The site on the ubiquitin-like protein FUBI is an exposed face of β-sheet where greasy side chains lie among charged and polar ones. A binder has to cover a phenylalanine and two leucines while accommodating the arginine, lysine, glutamate and threonines around them. The structures and binding effects here are all computed rather than measured, and either could be mistaken.

The target sequence: MQLFVRAQKLHTLEVTGQETVAQIKAHVASLEGIAPEDQVVLLAGAPLEDEATLGQCGVEALTTLEVAGRMLGG

The starting design, a 91-residue minibinder: SPLSLRKIFNIFRDIAKSSKSFREFYRNLKKEFRLSKEPKLVKKFEEILQTFFRSVKLGDSDEEIKKFLYTVFRNMPKKFEKFFGVKVRDD

Computed backbone of the complex, before any changes:
């Protein structure tokens, strides 16, 4: 299934739902250079735990995840 | 007669650029399309349209925003057509 990640740019990802949030952070790090420890992944404004899978979080096809940086203003 | 997906993108983009808020964007889309009121479709497509609108306002390229919209259509073409009240030609 495909989903979207809004970081600085909008990314389209092909996923199975078995990926962890940590794996999503690693992928965003490879795309934008933001270290995973500096990322917060949000679903409908709620932060997701690194160990949770996308399926466990209830992420469906064509969902948009947001990635906020811990230094948002800067 | 079917609308081309490219024409739909151009309509969405132009309305998004001229709208000051998501509420205004959504209201202007209602003038161009007969949007479904089915609750599950409204929930899904409001999220999609918020992503589209934000991408336009953040200055993402037309190619990136077009890829997003085409991905949405290609993954759920019948729901897309039902929500916007149109037939779509994928081009």
């Amino acid at each position: 299934m495909q989903l979207f990640v809004r970081a600085q740019k909008l990314h389209t990802l092909e996923v199975t739902g078995q990926e962890t949030v940590a794996q999503i952070k690693a992928h965003v790090a490879s795309l934008e250079g933001i270290a995973p420890e500096d990322q917060v992944v949000l679903l409908a404004g709620a932060p997701l735990e690194d160990e949770a899978t996308l399926g466990q979080c209830g992420v469906e096809a064509l969902t948009t995840l947001e990635v906020a940086g811990r230094m948002l203003g800067g | 007669s079917p609308l081309s997906l490219r024409k739909i993108f151009n309509i969405f983009r132009d309305i998004a650029k001229s709208s000051k808020s998501f509420r205004e964007f959504y209201r202007n889309l209602k003038k161009e399309f007969r949007l479904s009121k089915e609750p599950k479709l409204v929930k899904k497509f409001e999220e999609i349209l918020q992503t589209f609108f934000r991408s336009v306002k953040l200055g993402d390229s037309d190619e990136e925003i077009k890829k997003f919209l085409y991905t949405v259509f290609r993954n759920m073409p019948k729901k897309f057509e039902k929500f916007f009240g149109v037939k779509v030609r994928d081009d």

The target's strands present Q2, F4, R6, L10, T12, T64 and E66, with K9, A61 and L62 in adjoining loops. The binder lays its third and fourth helices across them, helix 3 running from target L62 toward R6 and helix 4 returning over F4. Each trial is built on the best design so far and judged against it.

Trial 1 puts L58->R into the binder, and the target is predicted to find it a far looser partner. Binder L58, on helix 3, rests against target R6. The arginine keeps that contact and adds hydrogen bonds to the backbone of target A7 and Q8, but it brings two positive charges together. Repulsion probably outweighs the new bonds, and the leucine stays.

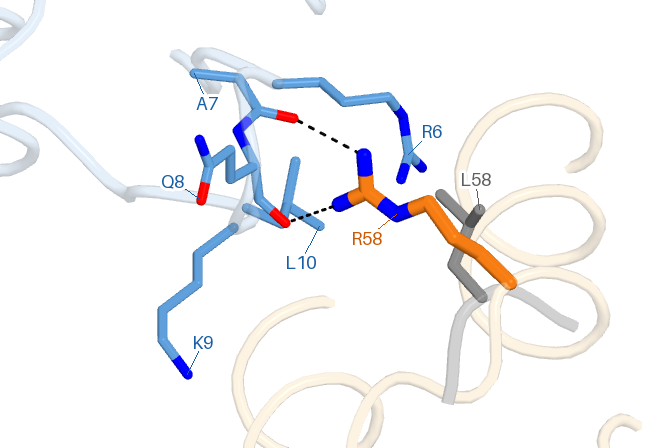
L58->R beside target R6, A7, Q8, K9 and L10, with the old side chain gray, the new one orange and target residues blue. In every panel, a dashed line is a polar contact in that particular model; the text counts only contacts that most of the models share.

Trial 2 is S55->A, and its computed consequence for complex formation is a gain. The serine, on binder helix 3, hydrogen bonds to target R6, whereas alanine only grazes R6 and L10. The contacts alone don't explain the benefit, though alanine favors a helix and has no hydroxyl to desolvate. A55 is carried forward.

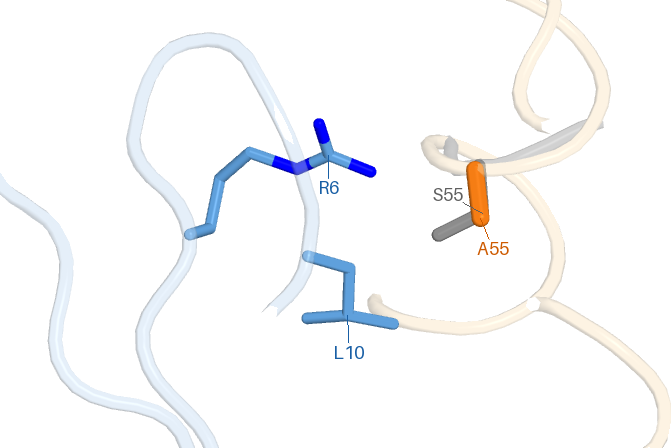
S55->A with target R6 and L10.

In trial 3, the model suggests that L58->F lowers affinity for the target. Phenylalanine lies against target R6 just as leucine does, so no contact is obviously missing. The larger, stiffer ring may simply fit less comfortably there. The binder keeps L58.

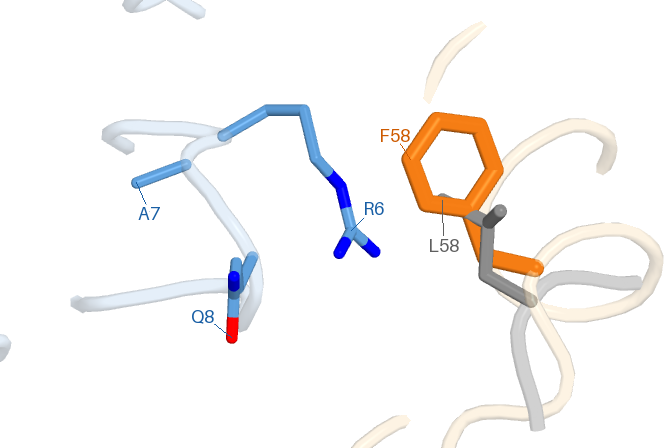
L58->F near target R6, A7 and Q8.

Trial 4 combines E47->Q and L58->Q, which are expected to leave the binder much less able to bind. On helix 3, binder E47 hydrogen bonds to the backbone of target T64, and Q47 finds no lasting partner. Q58 trades leucine's packing against target R6 for a hydrogen bond. Meanwhile binder R54 crowds the like-charged R6, and binder K44 slips off target L62. Either substitution could be responsible, and neither is kept.

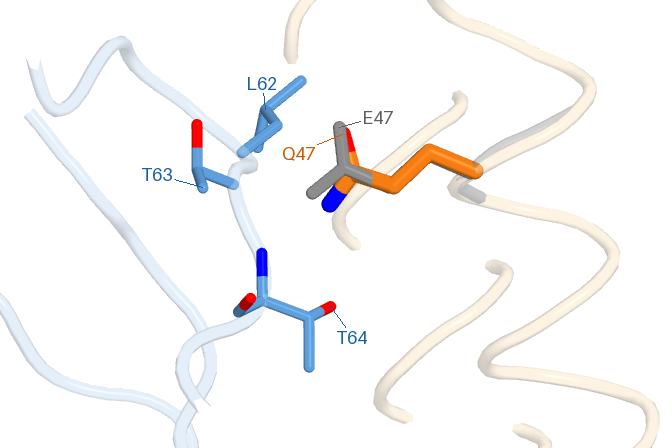
E47->Q alongside target L62, T63 and T64.

Against the best design so far, the K44->L variant of trial 5 loses on predicted affinity. Binder K44 reaches from helix 3 to hydrogen bond with the backbone of target A61 and lean on L62. Leucine does neither, and the bond from binder E47 to the target backbone goes too. This loop seems to suit a long side chain ending in a donor, and K44 remains.

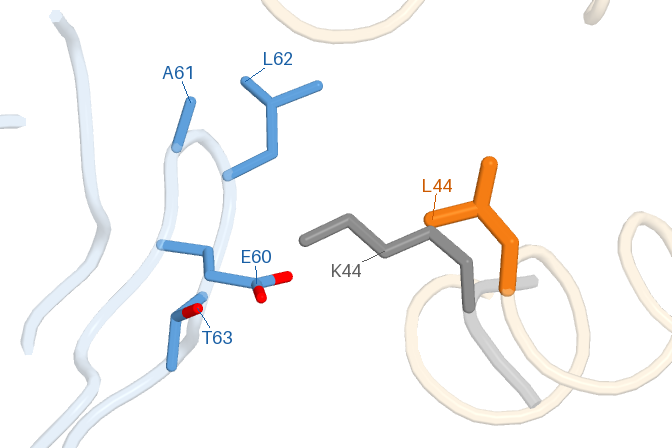
K44->L at target E60, A61, L62 and T63.

Trial 6, E64->T, comes out as a predicted improvement. Binder E64, on helix 4, forms a salt bridge with target K9 in the starting design but hardly reaches it in the best design so far. Threonine settles against target L10 instead. Binder D60 also gains a hydrogen bond to the L10 backbone, and binder K67 meets target T12. The shorter side chain plausibly lets this end of the helix sit closer, and it is carried forward with A55.

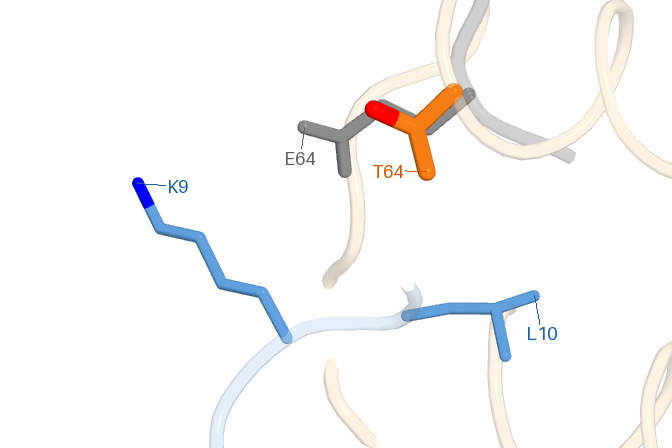
E64->T next to target K9 and L10.

If A55->I and K67->I are built in together, as in trial 7, the target is expected to find the binder a much looser partner. Beforehand, binder A55 just brushes target R6 and L10, and K67 on helix 4 lies against target T12. The variant cannot be placed reliably, so its contacts are unknown. A branched side chain may be too bulky at position 55, but the loss of K67 could matter as well. Both substitutions are dropped.

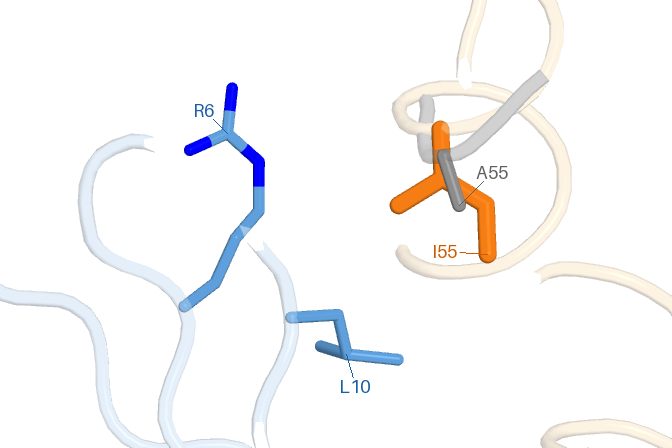
A55->I with target R6 and L10.

Trial 8 pairs E47->D with L58->E, and the modelled effect on complex formation is about nil. The shorter D47 gives up the hydrogen bond to the backbone of target T64, while binder T51 gains packing against that threonine. E58 still lies along target R6, with a complementary charge although no salt bridge appears. The substitutions may each be harmless or may offset one another, and neither is adopted.

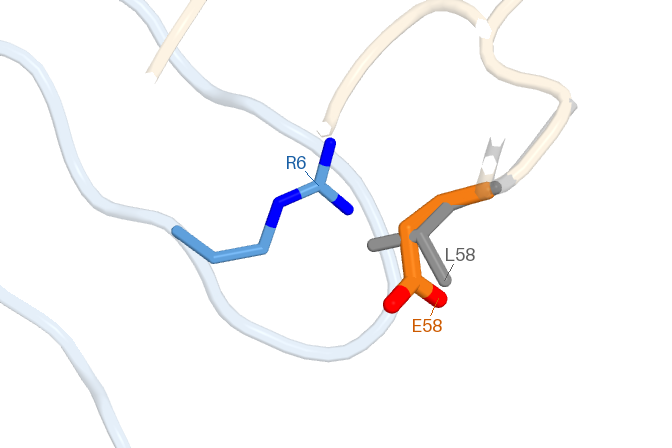
L58->E beside target R6.

In trial 9, the model has E47->N with T51->E sharply lowering affinity. Binder T51, on helix 3, touches target L10 and hydrogen bonds to target T64. Glutamate contacts both and forms a salt bridge with target R6, but that hydrogen bond is gone. So are the bonds from binder positions 47 and 60 to the target backbone. The new ion pair apparently cannot make up for these losses, though the blame cannot be divided between the substitutions. E47 and T51 stay.

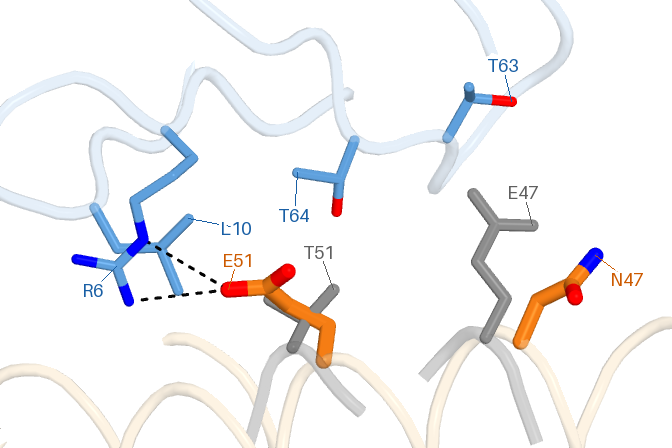
T51->E and E47->N among target R6, L10, T63 and T64.

The D60->Q and F68->D variant of trial 10 is predicted to be far less able to bind. D60, in the loop between the binder's two contact helices, pairs with target R6 and bonds to the L10 backbone, while F68 on helix 4 covers target F4 and L10. No dependable arrangement emerges for the variant. Removing a salt bridge and pressing a carboxylate onto a hydrophobic patch could each be costly, and the pair is discarded.

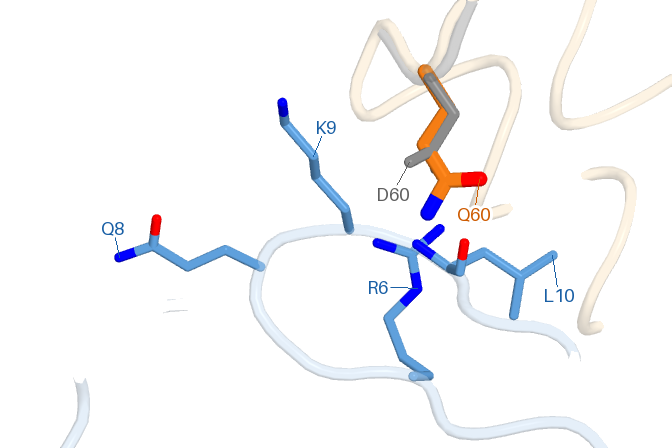
D60->Q laid onto the earlier design's pose, with target R6, Q8, K9 and L10.

Compared with the best design so far, N75->V in trial 11 roughly ties on computed affinity. Binder N75, at the end of helix 4, hydrogen bonds to target Q2 and touches L62. Valine packs against both, and binder T51 picks up contact with target T64. Nonpolar contact seems able to stand in for the hydrogen bond, but with no clear advantage N75 is retained.

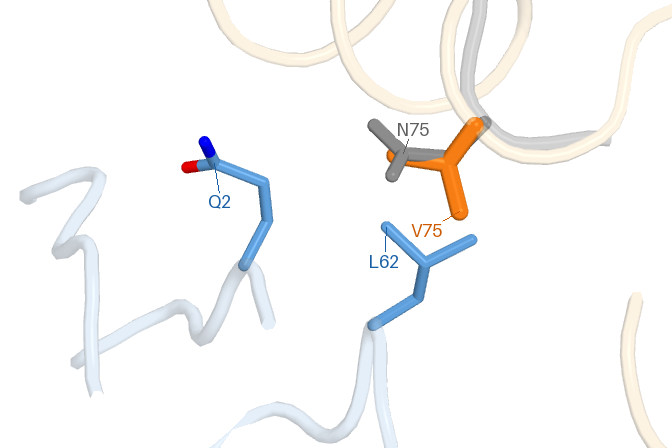
N75->V with target Q2 and L62.

Trial 12, L3->M with F68->M, amounts to a predicted improvement. Binder position 3 lies in a loop and makes no persistent target contact with either side chain. M68 covers target F4 and L10 as the phenylalanine did, and new packing appears between binder T51 and target T64 and between binder T71 and target T12. A flexible methionine may let the helices settle more closely, although this trial does not separate it from an indirect effect of M3. Both are carried forward.

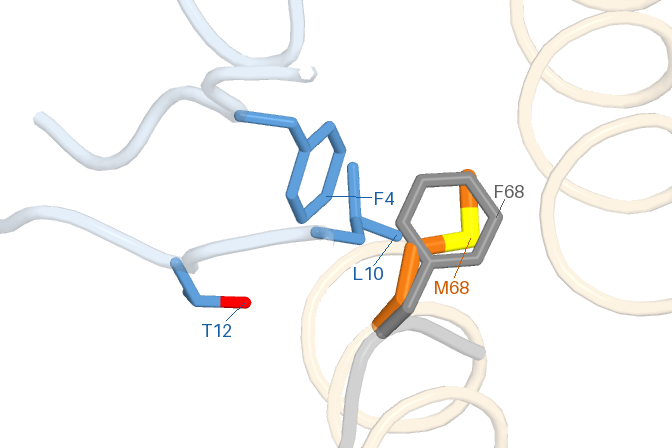
F68->M against target F4, L10 and T12.

With D60->A and N75->L introduced in trial 13, the target is predicted to find the binder a far looser partner. Binder D60 had been holding target R6 and L10, and N75 target Q2 and L62; the variant's placement is too uncertain to read. Since position 75 tolerated valine, suspicion falls on the lost aspartate, though leucine is not tested alone. Neither substitution is kept.

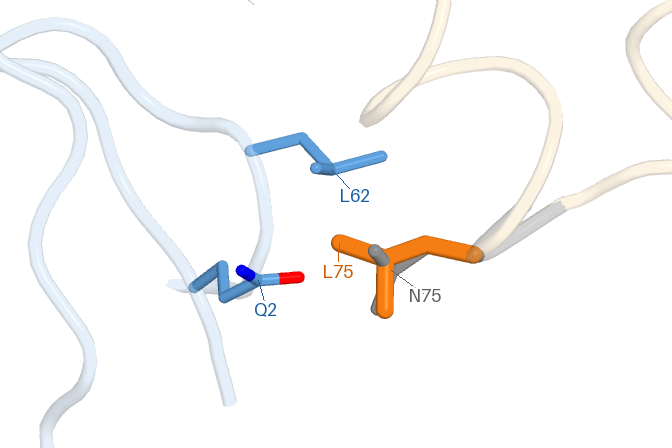
N75->L superposed on the earlier design's pose, with target Q2 and L62.

Trial 14 brings R54->P and L58->I, and the computed consequence for complex formation is a large loss. Binder R54 forms a salt bridge with target E66, and L58 lies on target R6. The model gives no trustworthy complex for the variant. Proline removes the charge and probably distorts helix 3, while isoleucine's branching may add a cost of its own. The best design so far stands.

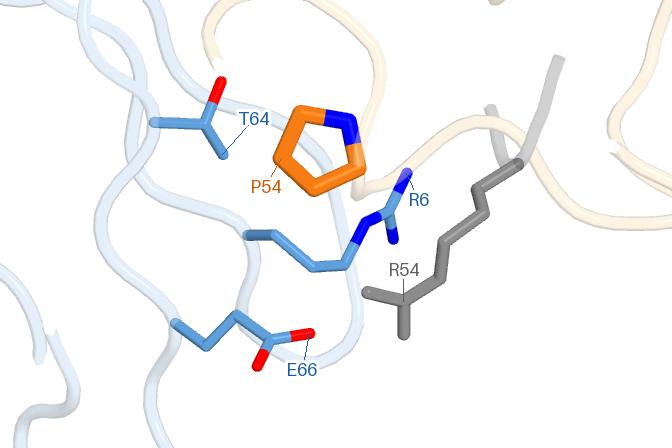
R54->P overlaid on the earlier design's pose, with target R6, T64 and E66.

According to the model, L58->F with M68->R in trial 15 greatly lowers affinity. Binder L58 and M68 had covered target R6 and the F4 and L10 patch respectively, and the variant has no well-defined position on the target. F58 was already unfavorable alone in an earlier background. R68 likely compounds that by putting a charge on nonpolar surface, and both are set aside.

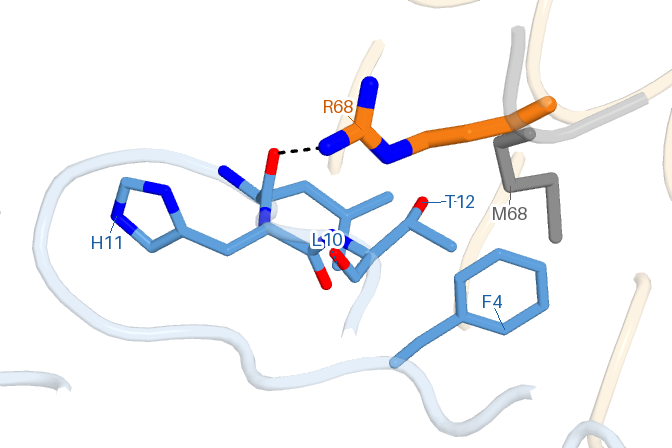
M68->R near target F4, L10, H11 and T12.

Trial 16 makes K44->E and I48->Y, which are expected to leave the binder less able to bind. On helix 3, Y48 packs against target L62, which isoleucine scarcely reached. However, E44 cannot donate lysine's hydrogen bond to the backbone of target A61, and binder T71 loses touch with target T12. The result agrees with the earlier cost of replacing K44, though the tyrosine's own effect is unresolved. K44 and I48 stay.

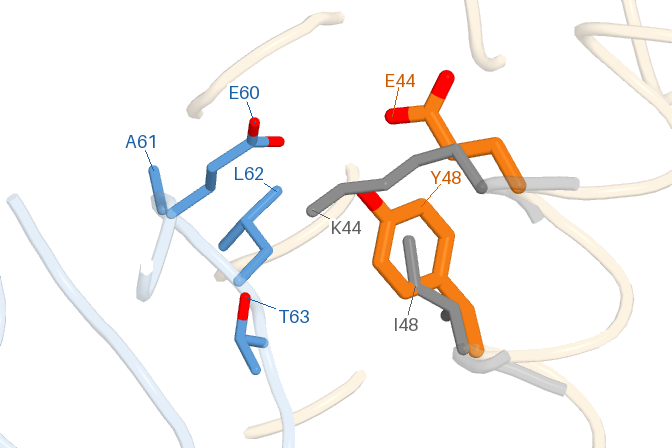
K44->E and I48->Y beside target E60, A61, L62 and T63.

Set against the best design so far, N75->Q in trial 17 comes out about level on predicted affinity. Glutamine keeps the contact with target L62 and drops the hydrogen bond to target Q2. As with valine, the bond appears to be worth little, perhaps because water serves Q2 equally well. The binder keeps N75.

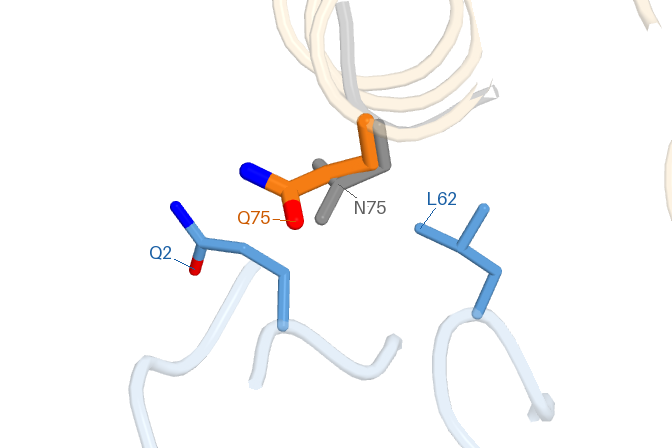
N75->Q with target Q2 and L62.

Trial 18, M68->F with M76->N, adds up to a predicted setback. The restored F68 still covers target F4 and L10, but the contact between binder T71 and target T12 disappears. Binder M76, in the loop after helix 4, rests on target L62, and asparagine fails to hold that contact. Both a less snug helix and the lost nonpolar cover may contribute, and the two methionines remain.

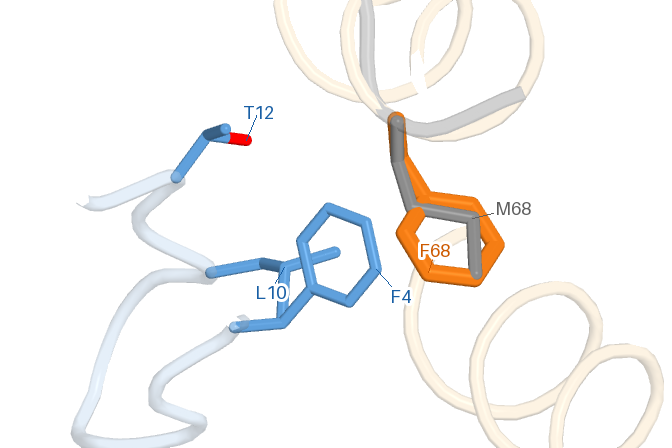
M68->F against target F4, L10 and T12.

If V72->Y is introduced, as in trial 19, the target is expected to find the binder a much looser partner. Binder V72, on helix 4, sits against target F4. Tyrosine reaches both F4 and L62, but binder K44 loses its bond to target A61, and binder T51 loses its hold on target L10 and T64. The large ring seems to wedge helix 3 away from the sheet, and V72 is kept.

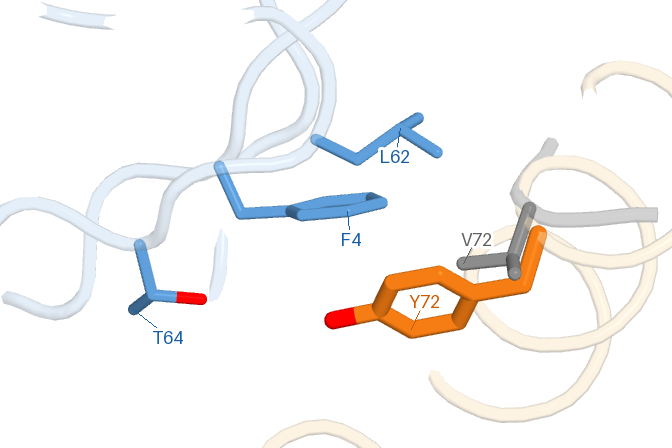
V72->Y among target F4, L62 and T64.

The best design overall is the one from trial 12, carrying L3->M, S55->A, E64->T and F68->M. It is predicted to bind far better than the starting design, and its interface is modelled with confidence.

Its sequence: SPMSLRKIFNIFRDIAKSSKSFREFYRNLKKEFRLSKEPKLVKKFEEILQTFFRAVKLGDSDETIKKMLYTVFRNMPKKFEKFFGVKVRDD

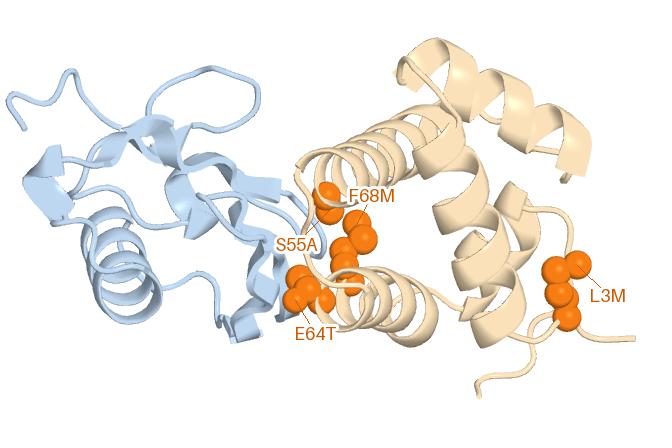
The whole final complex, with the target pale blue, the binder pale orange and the side chains that differ from the start as orange spheres.

The predictions favor a binder that covers the target's F4, L10 and L62 with uncharged side chains of modest size. On the binder, that means threonine at 64 and 71, valine at 72 and methionine at 68 and 76, although the evidence for those methionines comes from paired substitutions. Beside target R6, they favor a small alanine at binder position 55 and leucine at 58, where glutamate also seems tolerable.

Around that core, the favored polar contacts are binder K44 to the backbone of target A61, binder T51 to target T64, binder R54 to target E66, and binder D60 to target R6 and the L10 backbone. Of these, only K44 is tested alone. Binder position 75 is more forgiving, accepting valine or glutamine in place of asparagine.

The predictions argue against a positive charge at binder position 58, aromatic bulk at 58 or 72 and, less directly, a charge of either sign at 68 or a proline within helix 3. They favor side chains that let both helices lie close to the sheet over those that add a contact while displacing their neighbors.